User: Which surface does this 89-residue minibinder cover on its target, a MarR-family transcriptional regulator from Pseudonocardiaceae?
Target: MHNPPSTALEAVWETMMETTHAADAALDRLGLTLATAYALWAIDPGEDPPTMGVMAQRLRCAASSLTFISDRLVKLDYVTRTEDPTNRRYRVLALTDSGRSARREVIEALTAASPVSRLSESDQRALVRLLSKALAG
Starting binder: SISLSSAILEFEDRYENNLGDPYGEFRDSIGEKGVPPDSELGRAFRRWLRLDDASEAGDEENFSWEEYDEAADELKDVLQRLAEELRNA

Model: It covers a mostly helical patch of the target, including M52, A63, S64, T67, F68, D71 and R72, plus R89 in a loop and R91 on a strand. All structures and binding outcomes here are predictions, with no measurements behind them. Each step edits the parent, the best binder so far.

User: Take Y15→W/A72→W. Binder Y15 lies against target F68 and D71, hydrogen-bonding to D71 and, through its backbone, to target R72. Binder A72 grazes target T67. With only these edits, would predicted binding stay the same?

Model: No, it is predicted to decrease, so the parent stays. W72 reaches target T67, F68 and D71, but W15 lacks the bond to D71. Added bulk may not repay the missing hydroxyl, though the edits are not separated.

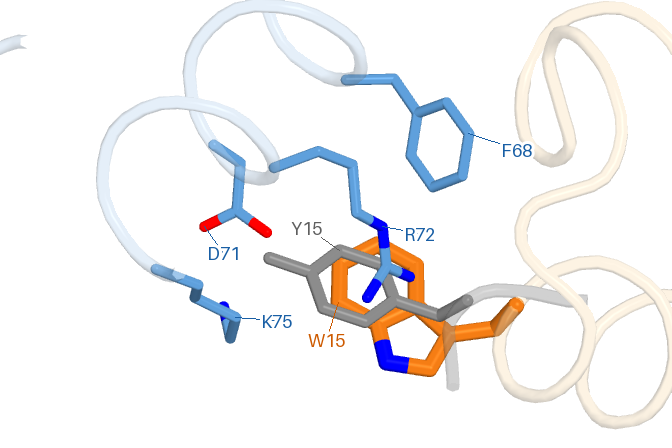
Y15→W near target F68, D71, R72 and K75, with the old side chain gray, the new one orange and target residues blue. In every panel, a dashed line is a polar contact in that particular model; the description keeps to bonds found in a majority of the models.

User: In L19→Q/E66→P, binder L19 brushes target F68, and E66 rests on target R89. Is binding expected to hold, rise or fall?

Model: It is predicted to rise, and this becomes the parent. Q19 remains peripheral, while P66 meets target R89 and R91. The backbones of binder E60 and F63 now hydrogen-bond to target R89, and binder D21 to the target S65 backbone. Proline may steady the start of the binder's fourth helix, but Q19 could contribute.

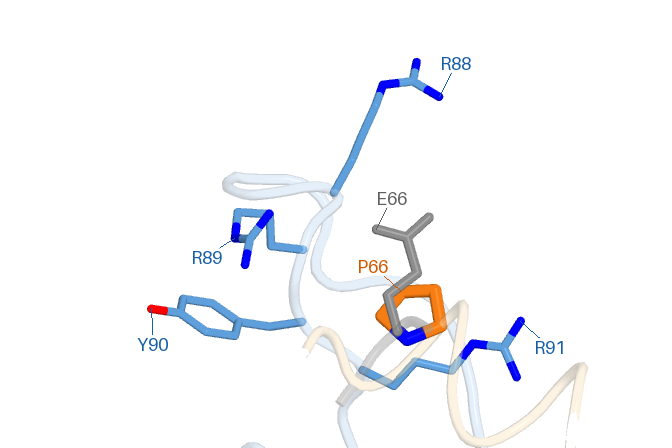
E66→P beside target R88, R89, Y90 and R91.

User: Binder G20 only skims target F68, and P66 sits against target R89 and R91. Is G20→P/P66→E beneficial?

Model: No, it is predicted to be highly detrimental. E66 gives up those contacts and approaches target E83, a like charge. P20 adds little contact, and neighboring D21 loses target S65. Both repulsion and a constrained loop are plausible causes.

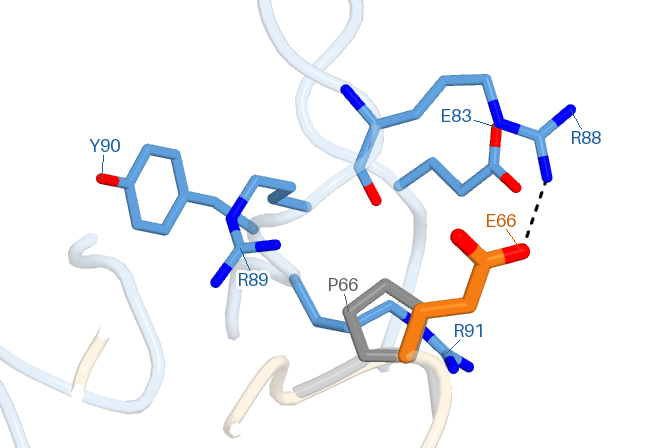
P66→E near target E83, R89, Y90 and R91.

User: Is P22→L/E56→Q worth it? Binder P22 lies on target F68, and E56 hardly reaches target A62.

Model: Probably not; predicted binding falls sharply. L22 still meets target F68 and Q56 has no stable partner, but binder Y15 loses its bond to target D71, and Y23 leaves F68. Leucine may shift the surrounding aromatic rings.

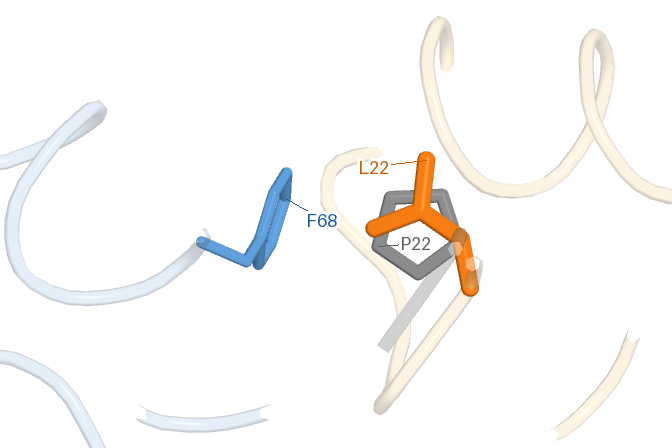
P22→L beside target F68.

User: Assess E60→D for predicted affinity. The backbone of binder E60 hydrogen-bonds to target R89.

Model: Predicted affinity roughly holds, and the parent stays. D60 makes the same bond, which presumably depends little on side-chain length.

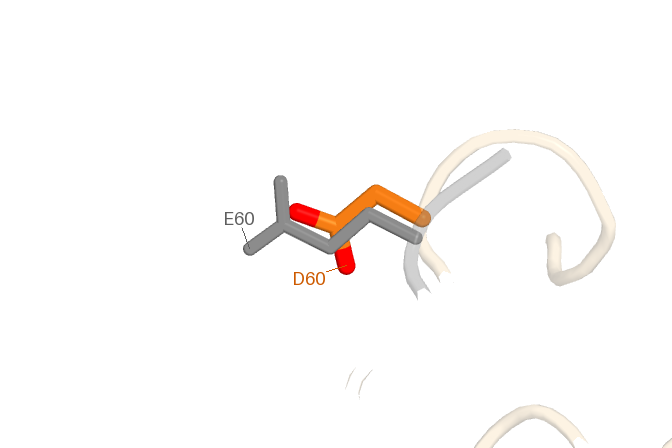
E60→D, with no target residue near enough to draw.

User: Would P22→A/Y68→K be expected to bind less well? Binder P22 touches target F68; binder Y68 covers target A63 and S64 and hydrogen-bonds to that serine's backbone.

Model: Yes, far weaker binding is expected. No reliable bound arrangement emerges, so new contacts cannot be read. Removing two rings probably costs close-fitting surface, in unknown shares.

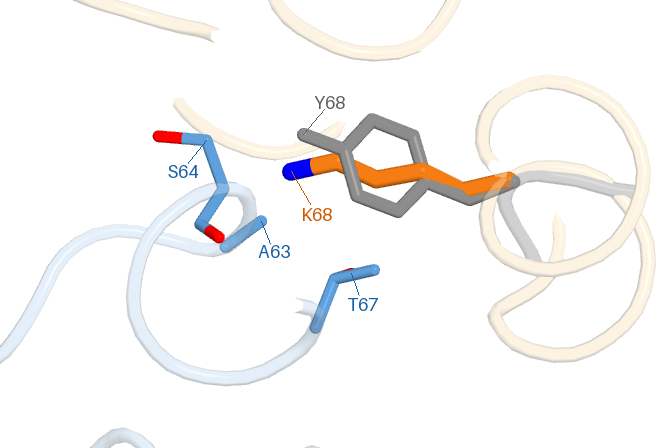
Y68→K near target A63, S64 and T67, with the variant laid onto the earlier design's pose.

User: Binder F63 bonds through its backbone to target R89, which binder S64 also touches. Would F63→G/S64→I leave modelled binding unchanged?

Model: No, the prediction is a decrease. G63 just grazes target Y90, I64 has no lasting contact, and binder E60 also loses target R89. Glycine may loosen this loop, or the branched isoleucine may reshape it.

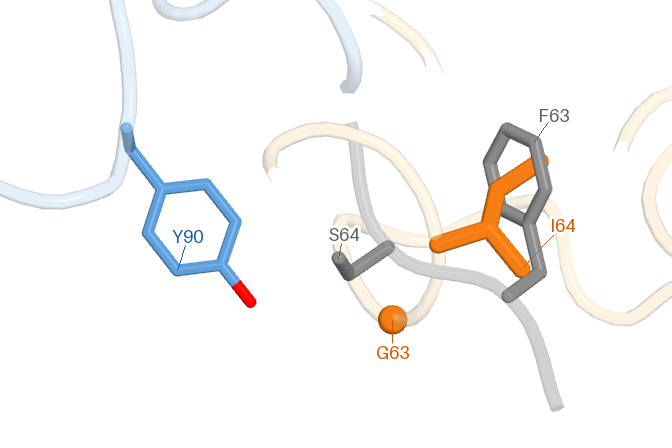
F63→G/S64→I near target Y90, with the old binder laid onto the new pose.

User: Is Y15→W/P66→H expected to keep, gain or lose binding? Binder Y15 contacts target F68, D71 and R72, and P66 meets target R89 and R91.

Model: It is predicted to lose binding. H66 touches target E83 and R89, with a backbone bond to R89, but leaves R91. W15 again lies on target F68 without bonding to D71. That recurring loss suggests the tyrosine hydroxyl matters, although neither edit is isolated.

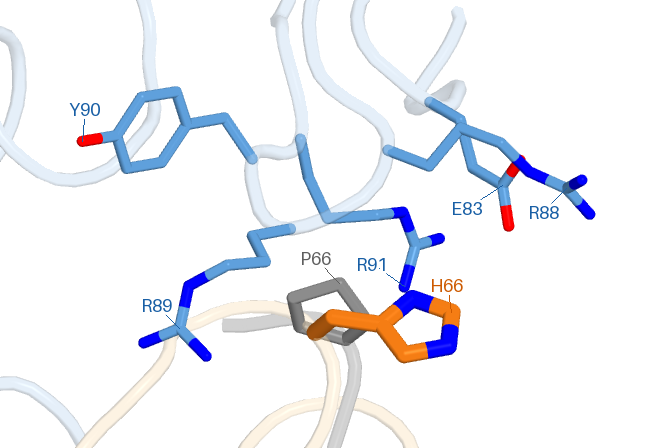
P66→H among target E83, R89, Y90 and R91.

User: Can Y23→P/Y68→L be regarded as helpful? Binder Y23 leans on target F68, and binder Y68 on target A63 and S64.

Model: No, it is predicted to be very harmful, and the model finds no dependable placement. Proline may disturb the binder's second helix, while leucine cannot supply tyrosine's hydrogen bond.

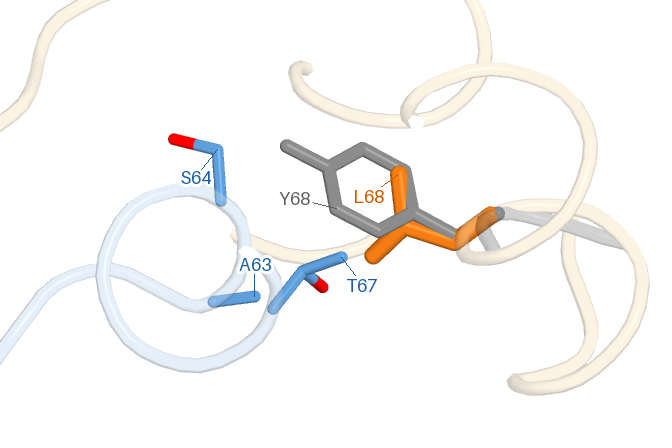
Y68→L near target A63, S64 and T67.

User: Binder G24 makes only glancing contact with target S64. Is G24→A worth making?

Model: Probably, yes. A gain in binding is predicted, and it carries forward. A24 itself still hardly touches the target. Elsewhere, binder D73 gains a salt bridge to target R91 and W65 meets target G53, while the loop's backbone bonds to target R89 disappear. Alanine favors helices more than glycine does, so the benefit may come from a steadier second helix.

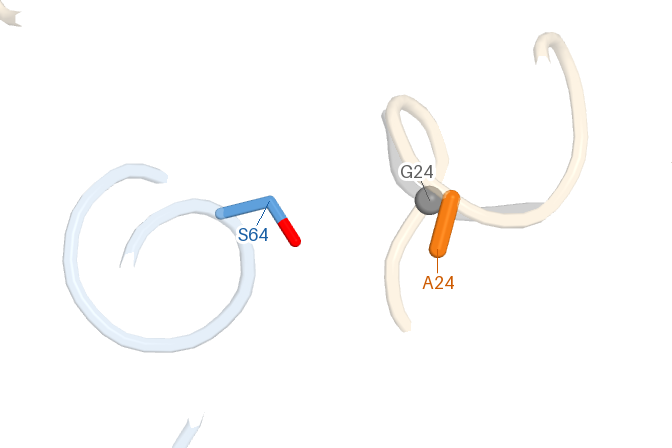
G24→A beside target S64.

User: Assess F45→Y/S55→D. Binder F45 has no regular target contact, and S55 brushes target A63.

Model: It is expected to gain affinity and becomes the parent. D55 hydrogen-bonds to the backbone of target A63, and binder F63 settles against that alanine. A carboxylate suits an exposed backbone amide at the start of a helix, which could explain the gain. Y45 stays off the interface, but an indirect contribution remains possible.

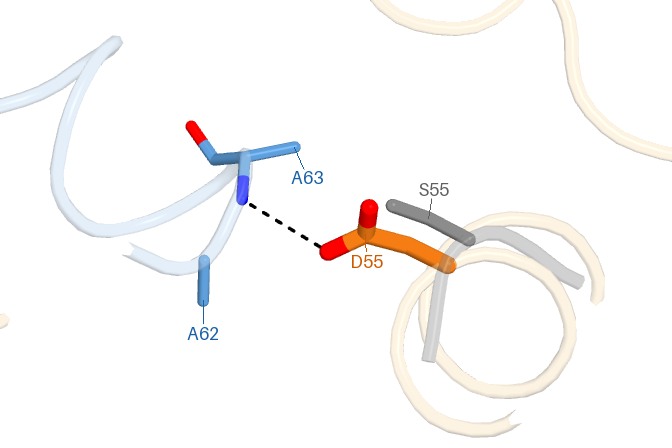
S55→D beside target A62 and A63.

User: Is weaker binding predicted for N18→D/Y23→I? Binder N18 touches and hydrogen-bonds to target R72; Y23 now rests on target S64 and T67.

Model: Yes, much weaker binding is predicted. D18 forms a salt bridge with target R72 and touches F68, but I23 loses steady contact. Isoleucine probably cannot span the surface that tyrosine covers, and D18 may carry its own cost.

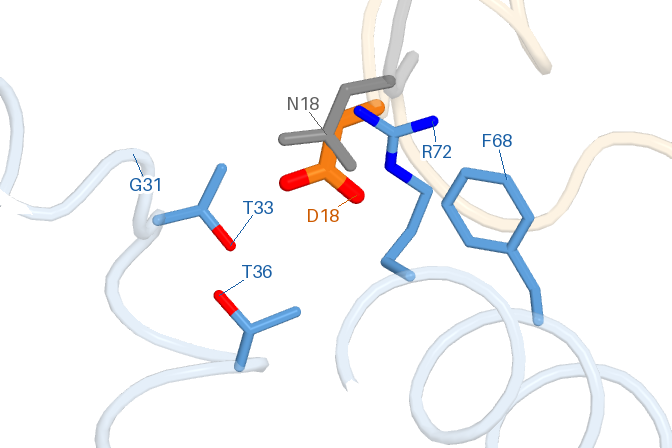
N18→D near target G31, T33, F68 and R72.

User: Binder K76 forms a salt bridge with target D71, and N18 bonds to target R72. Would computed binding stay the same with N18→D/K76→H?

Model: No, a large decrease is predicted. D18 again pairs with target R72, but H76, shorter and mostly uncharged, loses D71. The two salt bridges may not be interchangeable, or aspartate may be costly to strip of water here.

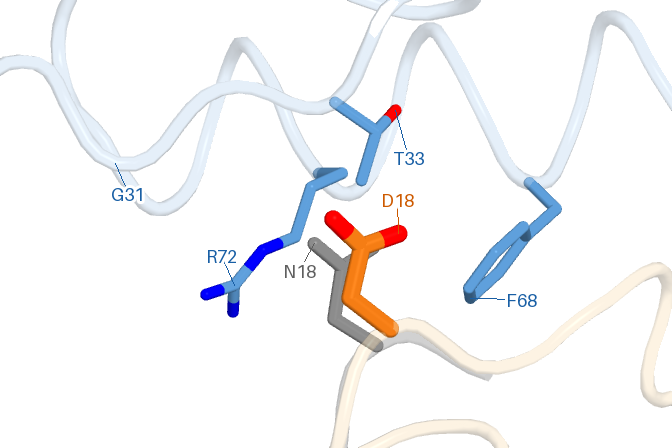
N18→D beside target R72, with G31, T33 and F68 nearby.

User: What is expected of A24→L/D73→E? Binder A24 skims target S64, and D73 is salt-bridged to target R91.

Model: A loss of binding is predicted. L24 makes fuller contact with target S64, but both E73 and binder D69 lose target R91. The longer acid may misalign this charge cluster, or leucine may nudge the binder out of position.

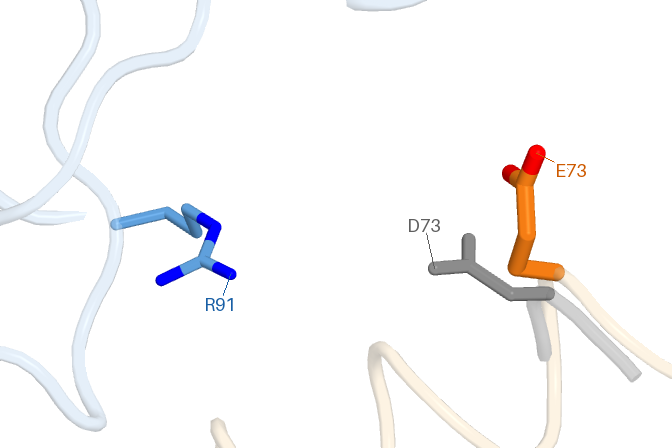
D73→E near target R91.

User: Is N18→H/D55→Q beneficial? Binder N18 hydrogen-bonds to target R72, and D55 to the target A63 backbone.

Model: No, it is strongly detrimental in the predictions. H18 keeps the bond to target R72. Q55 touches target A63 without bonding, and binder F63 leaves that alanine. This fits a useful role for D55, without clearing H18.

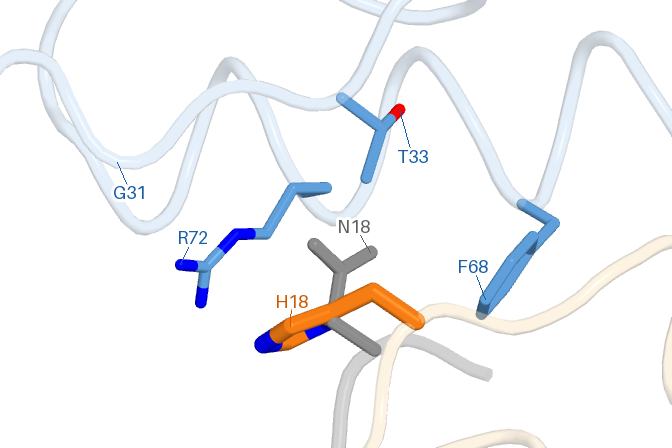
N18→H near target G31, T33, F68 and R72.

User: How about Y23→E alone, replacing the binder ring that lies over target S64 and T67? Worth it?

Model: Probably not; binding is predicted to drop steeply. E23 holds no stable contact. This single edit shows that the position matters, and together with the proline and isoleucine variants suggests it needs a broad, uncharged ring.

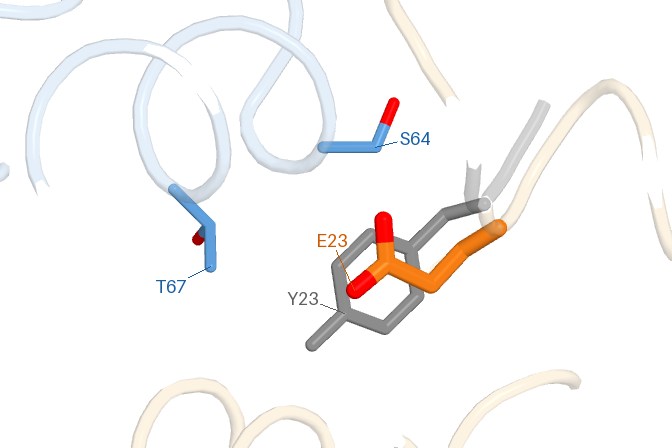
Y23→E near target S64 and T67.

User: Assess Q19→Y. Binder Q19 is at the fringe of target F68.

Model: It is expected to lose a great deal of affinity. Y19 remains at the fringe, yet binder D73 and K76 lose their salt bridges to target R91 and D71, and W65 leaves target Y90. The local contacts do not explain these distant changes.

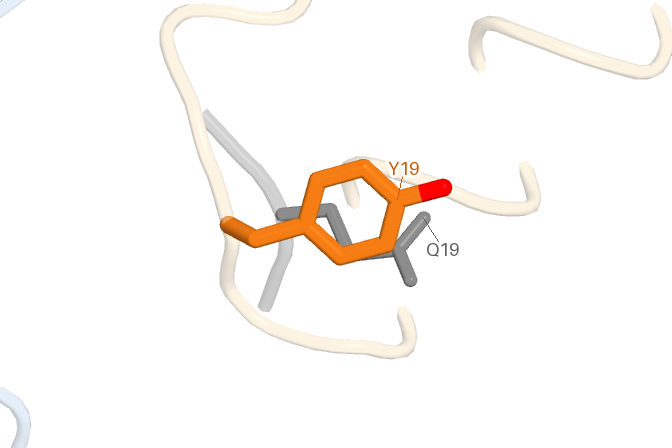
Q19→Y, with no target residue close enough to show.

User: Is Y15→N/Y68→N predicted to bind less well? Binder Y15 engages target F68, D71 and R72; binder Y68 touches target A63 and bonds to the S64 backbone.

Model: Yes, much poorer binding is expected. N15 only grazes target F68, N68 bonds to target T67 instead, and binder Y23 loses its contacts too. Asparagine can hydrogen-bond but probably lacks the reach and surface of these tyrosines.

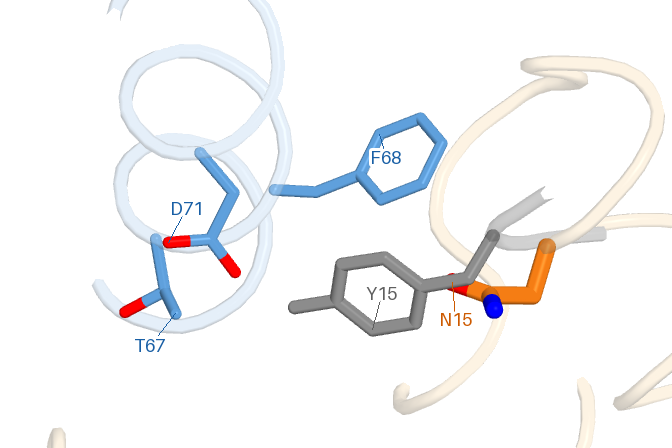
Y15→N near target T67, F68 and D71.

User: Which design is best overall, and what does this target want?

Model: The best carries L19→Q/G24→A/F45→Y/S55→D/E66→P. Its modelled interface is confident, and its predicted binding is far better than at the start.
Final binder: SISLSSAILEFEDRYENNQGDPYAEFRDSIGEKGVPPDSELGRAYRRWLRLDDADEAGDEENFSWPEYDEAADELKDVLQRLAEELRNA

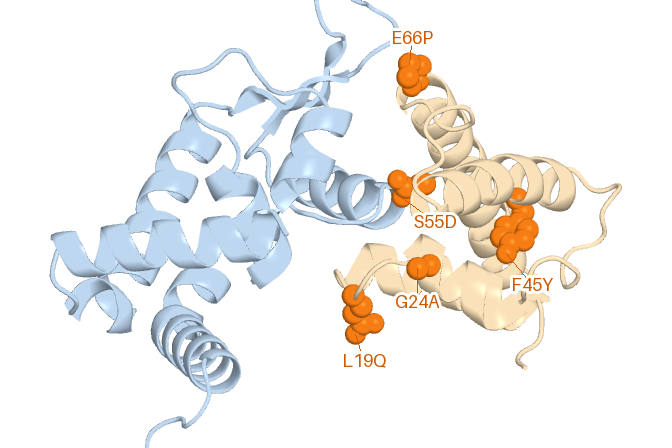
The final complex, with the target pale blue, the binder pale orange and side chains changed from the start as orange spheres.

The predictions favor binder tyrosines along the target helix: Y15 on F68 and D71, Y23 over S64 and T67, and Y68 by A63 and the S64 backbone. Only Y23 is tested alone. Binder P22 meets target F68, and P66 meets target R89 and Y90. Binder W65, never edited, covers target M52, G53, A63, L66 and Y90.

Around these, the models favor well-placed polar groups: binder D55 at the target A63 backbone, D21 at target S64 and S65, N18 at target R72, D69 and D73 at target R91, and K76 at target D71. Alanine suits binder position 24, and either acid serves at 60.

The predictions argue against replacing those tyrosines or prolines, putting tyrosine at binder position 19, or trading away established salt bridges. A new contact alone does not ensure better predicted binding.